The starting design was a 113-residue nanobody, modelled against the strands and neighbouring loops of a bacterial Rho-binding antiterminator. Every structure and binding outcome described here came from prediction, and none was measured.

Target sequence: MSRISQDDVGRCDFLDVLEEAVTRGRPVAVQLRAGETFIDQLLDVLTENGDEFAVFRQHDRVSIGEISAVSRPEPSRAP

Starting nanobody, numbered sequentially along the chain: QVQLQESGGGLVQPGGSLRLSCAASGTSSSLYVMGWYRQAPGKERELVASITRRGRTFYAESVEGRFTISRDNVKNTLYLQMNSLKPEDTAMYYCRDIFYNSWGQGTQVTVSS

Here is the predicted structure of the unmutated complex.
């Protein structure tokens, strides 16, 4: 999939995208609002004390509000 | 912070079974996403299985069909039923509270004739 921006699609649609990724077990490329990016498997999306979180296989959990966008990691390509 | 205590490891023959347990205790009463990881000598620690609070599971391809993760939310206990064990399953197995990033001390599983 192309880049899905939370600001473009809204929180509800963004959460649906994340839940699909959890169900499929696929890695996602995550772009944080602070600019950091990483690739990891999303294990769950949940609410804790009124805040929503994405939980990953290797990376520390991230508040959904801190995520700018997600995309499918592309297979390696020749330049 | 939760405290995690694994048990149930041991020596077993190929084709045998073991059931691992992980007892959780601490100041938090809620367990969210839990998992079992393993580390064989000379290898990186890898996720074996995870389970969400609502029961959605994930398994590494190498164990799917042979291992079953489960949890008892009343007892705050995580389980791993390991069937059809192979020598390559030999490793230290760790319980992890993935949401809070807390680890147990590990329990050794050795599969050898």
């Amino acid at each position: 999939m192309s880049r899905i921006s939370q600001d473009d699609v809204g929180r509800c649609d963004f959460l649906d995208v994340l839940e699909e990724a959890v169900t499929r077990g696929r890695p996602v490329a995550v772009q944080l609002r602070a600019g950091e990016t990483f690739i990891d498997q999303l294990l769950d999306v949940l609410t804790e004390n009124g805040d929503e979180f994405a939980v990953f296989r290797q990376h520390d959990r991230v508040s959904i509000g801190e995520i700018s966008a997600v995309s499918r990691p592309e297979p390696s390509r020749a330049p | 912070q939760v405290q995690l205590q694994e048990s149930g490891g041991g020596l077993v023959q190929p084709g045998g079974s073991l059931r691992l347990s992980c007892a959780a205790s601490g100041t938090s009463s809620s367990l969210y996403v839990m998992g079992w990881y393993r580390q064989a000598p000379g290898k990186e620690r890898e996720l074996v299985a995870s389970i969400t609070r609502r029961g959605r599971t994930f398994y590494a391809e190498s164990v799917e069909g042979r291992f079953t993760i489960s949890r008892d939310n009343v007892k705050n206990t995580l389980y791993l039923q390991m069937n059809s064990l192979k020598p390559e399953d030999t490793a230290m197995y760790y319980c992890r509270d993935i949401f809070y990033n807390s680890w147990g001390q590990g329990t050794q599983v050795t599969v050898s004739s």

The binder's CDR3 loop laid I98 and F99 on a hydrophobic patch that included target L43, L46 and V55. CDR1 lay alongside, CDR2 met target D44, and framework residues Y37 and L47 held target R57.

The first variant changed binder F to L at position 99. The phenylalanine had rested against target L46, E48, F53, V55 and R61, with a backbone hydrogen bond to R61. This variant was expected to be a far weaker binder, and the starting design remained the current lead. No reliable pose emerged, suggesting that this interface depended on the ring's broad contact.

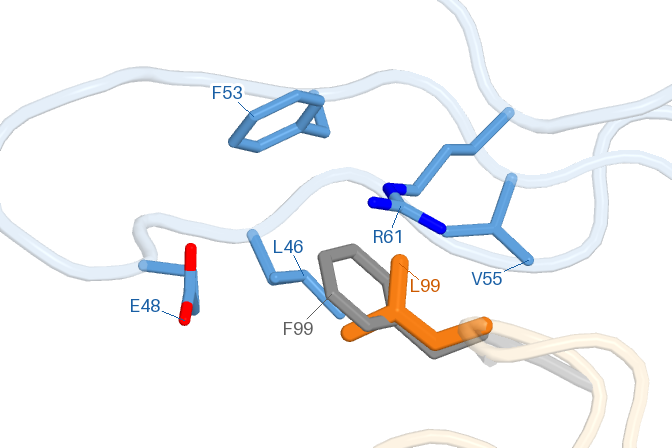
F to L at position 99, overlaid on the earlier pose, with the old side chain gray, the new one orange and target L46, E48, F53, V55 and R61 blue. Each close-up shows one of several predicted models, with close polar atoms joined by dashes; the text counts only contacts that most of the models share.

Next came two binder mutations, Y to K at position 32 and R to S at position 53. Y32 had touched target L46 and E48, while R53 had no consistent partner. Expected to be a stronger binder, this variant became the current lead. K32 formed a salt bridge with target E48, although binder R56 lost its bridge to target D44. The new charge pair was a plausible cause, but neither mutation was tested alone.

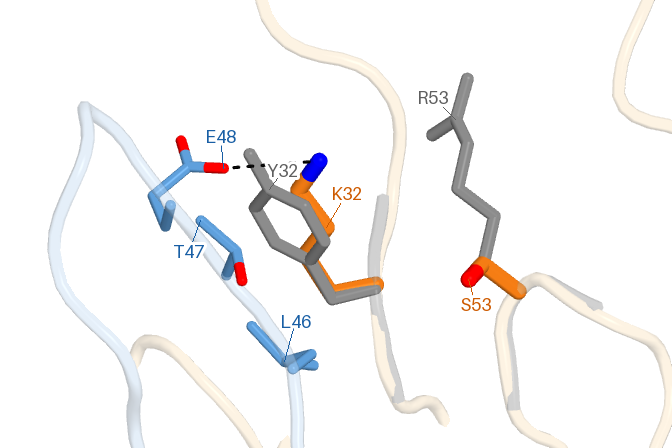
Y to K at position 32 and R to S at position 53, with target L46, T47 and E48.

Changing binder F to I at position 99 replaced the ring on the hydrophobic patch with a branched chain. A much weaker binder was expected. The nanobody could not be placed with confidence, so hydrophobic character alone was apparently insufficient.

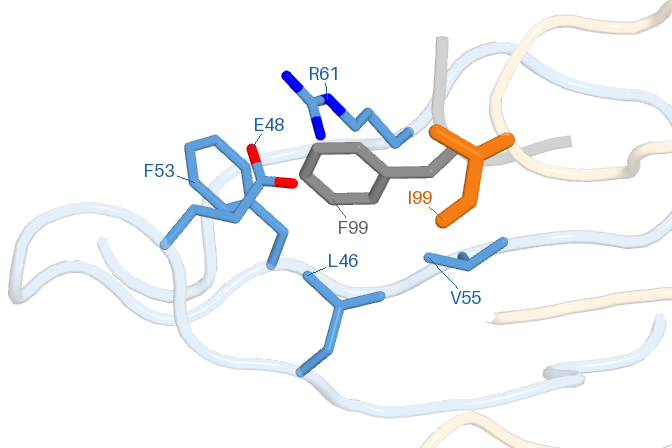
F to I at position 99, beside target L46, E48, F53, V55 and R61.

The mutation F to W at position 99 enlarged that same ring. The result was expected to be a weaker binder. Tryptophan kept all of phenylalanine's partners, but binder V33 lost target D44 and binder Y100 lost its hydrogen bond to target E48. Despite gains elsewhere, the extra bulk may have nudged its neighbours out of place.

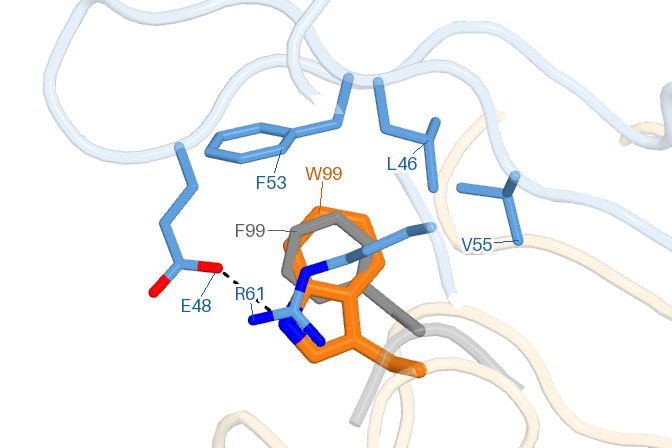
F to W at position 99, among target L46, E48, F53, V55 and R61.

With F to Q at position 99, an amide replaced the binder's ring against target L46 and V55. This was expected to be a far weaker binder than the current lead. It had no dependable pose, perhaps because burying a polar group on a greasy surface is costly.

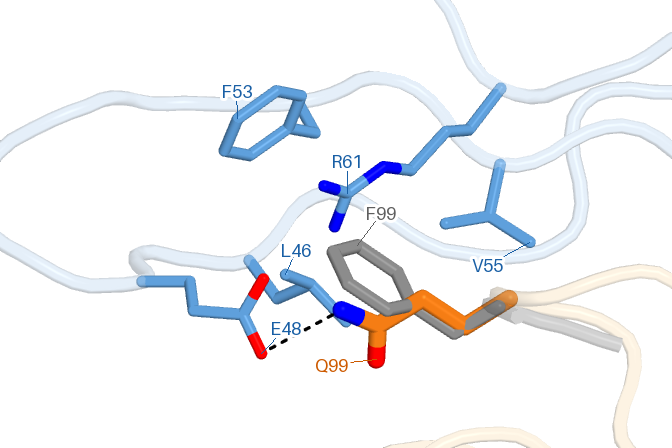
F to Q at position 99, with target L46, E48, F53, V55 and R61.

Another variant combined Y to A at position 100 with N to T at position 101. These binder residues had hydrogen-bonded to target E48 and D60, respectively. The pair was expected to give a much weaker binder. No convincing complex formed, possibly because two polar anchors had changed at once.

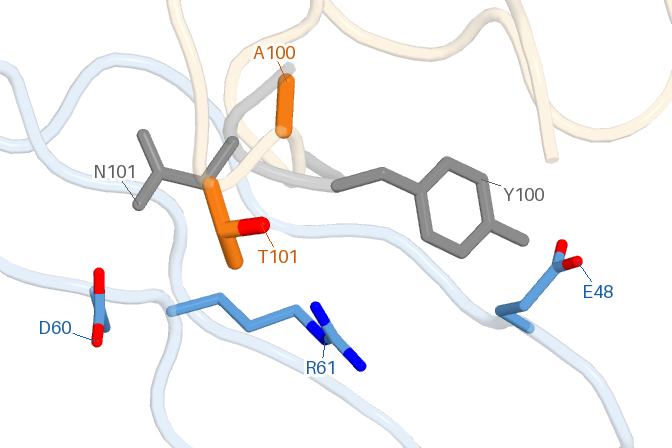
Y to A at position 100 and N to T at position 101, overlaid on the earlier pose with target E48, D60 and R61.

Binder F to S at position 99 exchanged the ring on the hydrophobic patch for a small hydroxyl side chain. The expectation was a far weaker binder. Its placement was uncertain, and serine was probably too short and polar to cover the patch.

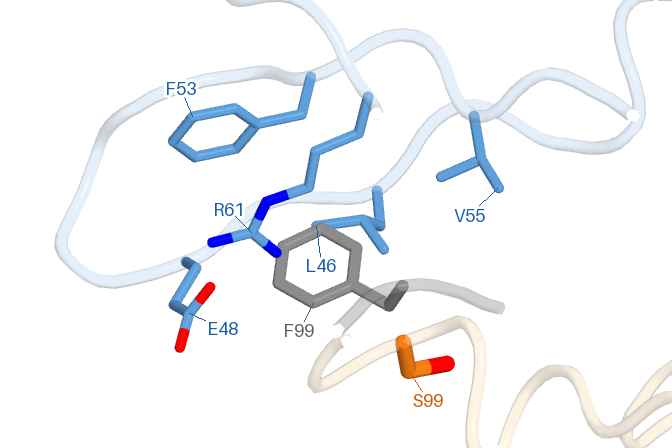
F to S at position 99, near target L46, E48, F53, V55 and R61.

In CDR2, T to N at position 52 altered a residue that had leaned on target D44. This variant was expected to be a stronger binder and became the current lead. N52 kept that contact and hydrogen-bonded to the backbone of target L43. Binder S53 also gained side-chain and backbone hydrogen bonds to target D44, and binder R56 reached target T23. The longer amide seemed to settle the whole loop against the strand.

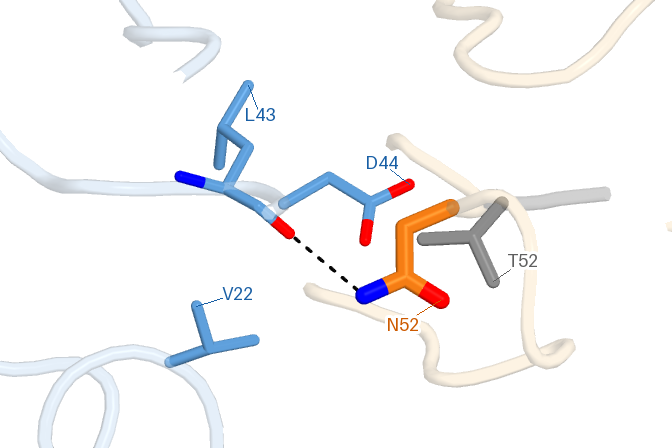
T to N at position 52, with target V22, L43 and D44.

Binder S to K at position 53 was then paired with F to N at position 99. The serine had bonded to target D44, and the phenylalanine had covered the hydrophobic patch. Together they were expected to yield a much weaker binder. No trustworthy pose was found, and disruption at either site could have been responsible.

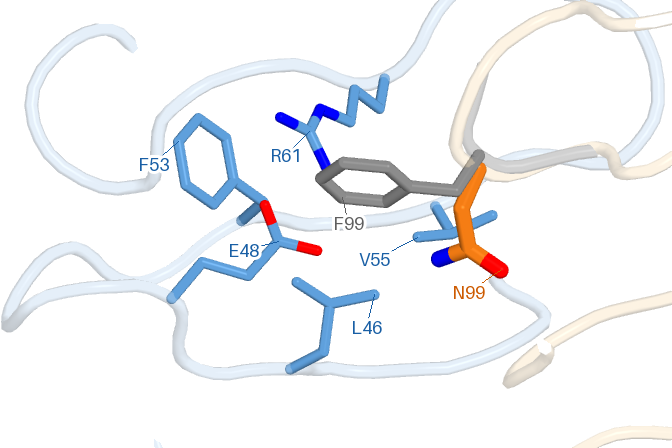
F to N at position 99, with target L46, E48, F53, V55 and R61.

The mutation F to L at position 99 returned, now in a binder carrying K32, S53 and N52, where the ring still had its original five partners. The variant was expected to be a stronger binder and took over as the current lead. L99 touched target L46 and E48 and kept the backbone bond to R61. Binder K32 and Y100 now pressed against target E48, and binder V33 reached target L46.

The same mutation had therefore gone opposite ways in two backgrounds. Perhaps, once CDR1 and CDR2 were better anchored, the ring became dispensable and a smaller residue let its neighbours close in.

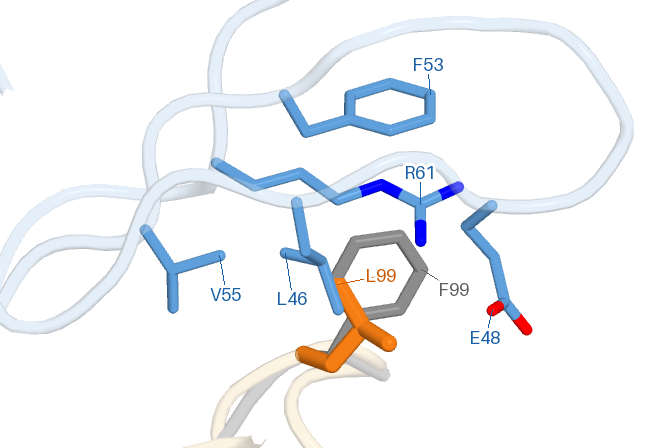
F to L at position 99, against target L46, E48, F53, V55 and R61.

The next variant joined V to W at position 33 with Y to H at position 100. Binder V33 had nestled among target D44, L46 and V55, while Y100 had lain against target E48 and hydrogen-bonded to it. A far weaker binder was expected. The pose was unresolved; crowding by tryptophan was plausible, but could not be separated from the loss of tyrosine.

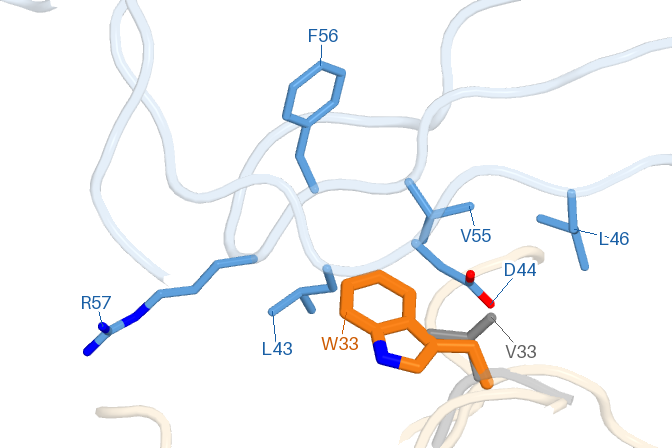
V to W at position 33, overlaid on the earlier pose with target L43, D44, L46, V55, F56 and R57.

On its own, binder Y to A at position 100 trimmed the side chain that met target E48. This was expected to be a much weaker binder. Alanine made no lasting contact, and binder K32 lost its packing against E48. The tyrosine probably both held that glutamate and supported the arrangement around it.

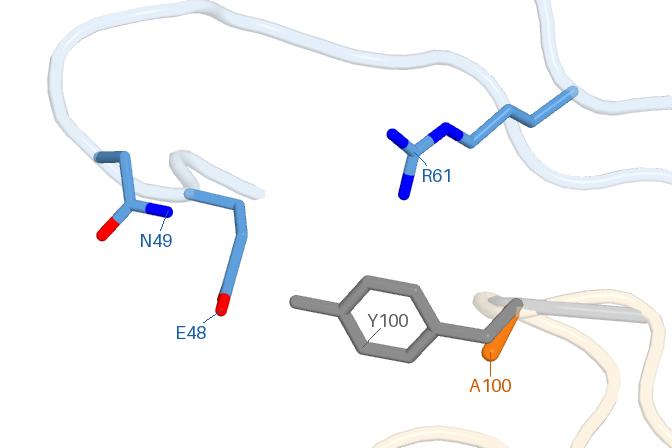
Y to A at position 100, with target E48, N49 and R61.

Binder N to H at position 101 changed the hydrogen-bond partner of target D60. The variant was expected to be a weaker binder. Histidine still touched D60 but made no hydrogen bond, suggesting that the amide's geometry mattered more than proximity.

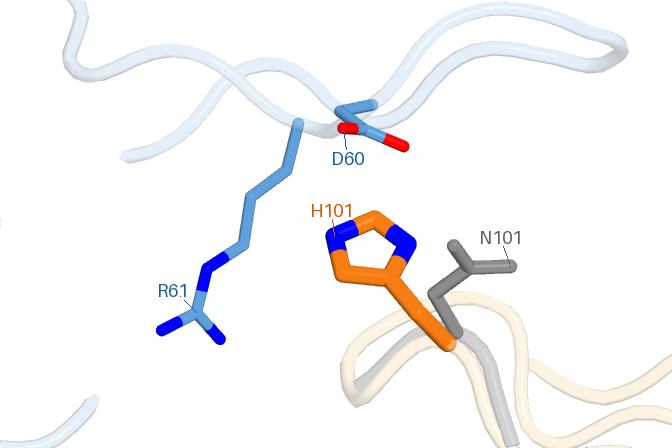
N to H at position 101, beside target D60 and R61.

The mutation V to L at position 33 lengthened the binder side chain lying among target D44, L46 and V55. That one added carbon was expected to make a far weaker binder. Leucine touched target L43 and V55 instead, and binder N52 traded its bond to the L43 backbone for one to target D44. Although other polar contacts appeared, the larger residue seemed to disturb the seating of CDR2.

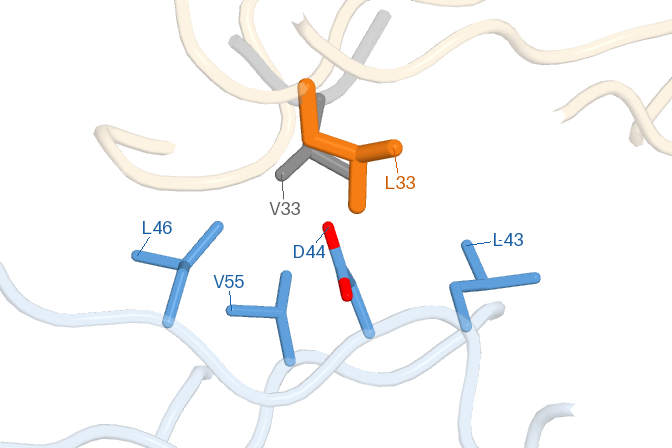
V to L at position 33, with target L43, D44, L46 and V55.

With K to V at position 32, the binder exchanged a lysine that had touched target L46 and formed a salt bridge with E48. The expectation was a weaker binder. Valine only grazed L46, and binder V33 lost that partner, so both reach and charge may have mattered.

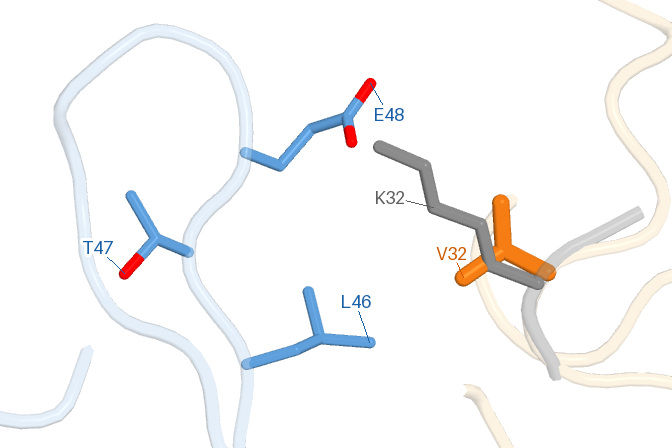
K to V at position 32, near target L46, T47 and E48.

Binder L to Y at position 99 put a ring where leucine had met target L46 and E48. This variant was expected to be a weaker binder than the current lead. Tyrosine added packing with target V55 and R61 and a hydrogen bond to E48, but binder K32 lost its salt bridge, and binder V33 and Y100 lost some packing. Its gains apparently came at its neighbours' expense.

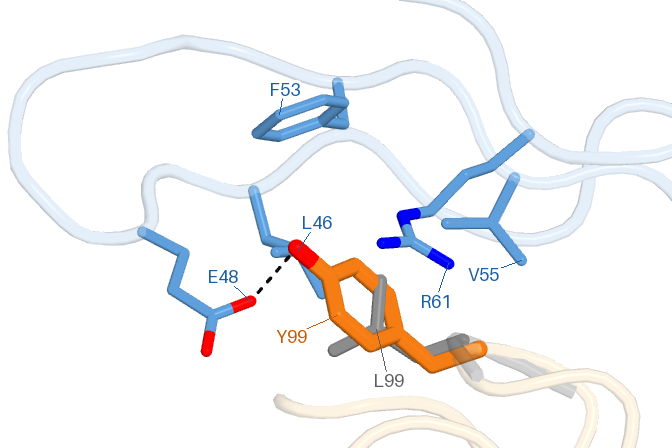
L to Y at position 99, among target L46, E48, F53, V55 and R61.

Two CDR3 mutations followed, R to E at position 96 and Y to E at position 100. R96 had hydrogen-bonded to the backbone of target R57, and Y100 to target E48. A much weaker binder was expected. No credible pose remained, perhaps because glutamate could not donate either bond and would be repelled by E48, though the two effects were not separated.

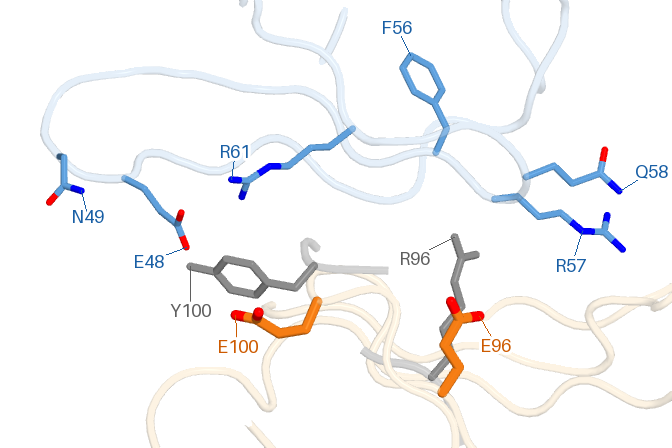
R to E at position 96 and Y to E at position 100, with target E48, N49, F56, R57, Q58 and R61.

Binder K to M at position 32 replaced the lysine spanning target L46 and E48 with a long, neutral chain. It was expected to be a weaker binder. Methionine kept L46 but not E48, and binder V33 and L99 each lost a contact. Taken with the valine result, this pointed to the value of the positive charge.

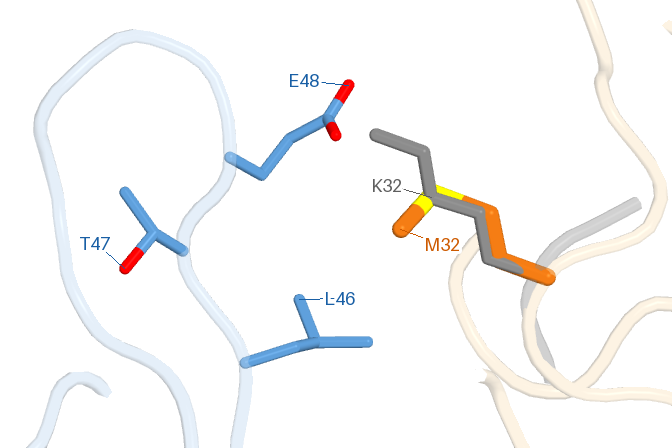
K to M at position 32, with target L46, T47 and E48.

Binder R to D at position 54 was combined with L to M at position 99. R54 had formed a salt bridge with target E19, while L99 had touched target L46 and E48. The variant was expected to be a far weaker binder. D54 put a negative charge near E19, which binder R56 now bridged. M99 added packing with target F53 and R61, while binder K32 and V33 lost some of theirs. Repulsion was a likely contributor, but methionine may have shared the blame.

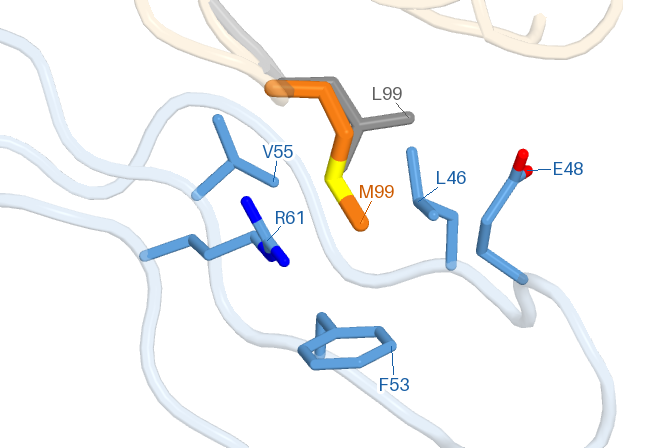
L to M at position 99, beside target L46, E48, F53, V55 and R61.

The best design overall carried Y to K at position 32, T to N at position 52, R to S at position 53 and F to L at position 99. It was expected to be a far stronger binder than the starting design, and its interface was predicted with confidence.

Final sequence: QVQLQESGGGLVQPGGSLRLSCAASGTSSSLKVMGWYRQAPGKERELVASINSRGRTFYAESVEGRFTISRDNVKNTLYLQMNSLKPEDTAMYYCRDILYNSWGQGTQVTVSS

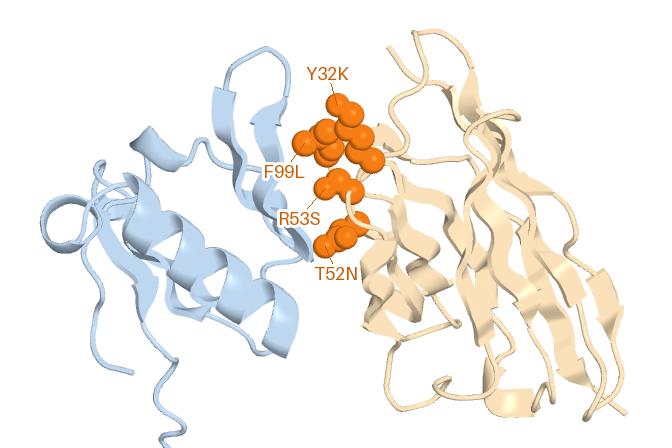
The whole final complex, with the target pale blue, the binder pale orange and the side chains that differ from the start as orange spheres.

For this target, the predictions favoured a compact hydrophobic centre surrounded by partners for its acidic residues. Binder V33, I98 and L99 covered target L43, L46 and V55. Around them, target E48 was best served by a positive lysine at binder position 32 and a tyrosine at 100, target D44 and the adjacent backbone by small polar residues at 52 and 53, and target D60 by an amide at 101. Binder R54 paired with target E19, while binder Y37 and R96 held the backbone of target R57.

The predictions disfavoured extra bulk at binder position 33, neutral replacements at 32, loss of the tyrosine at 100, and polar or oversized side chains at 99. Variants that brought acidic residues towards the target's glutamates also fared poorly. At position 99, leucine was preferred to phenylalanine only with the CDR1 and CDR2 mutations in place, so a rejected mutation could be worth revisiting after the surrounding interface had changed.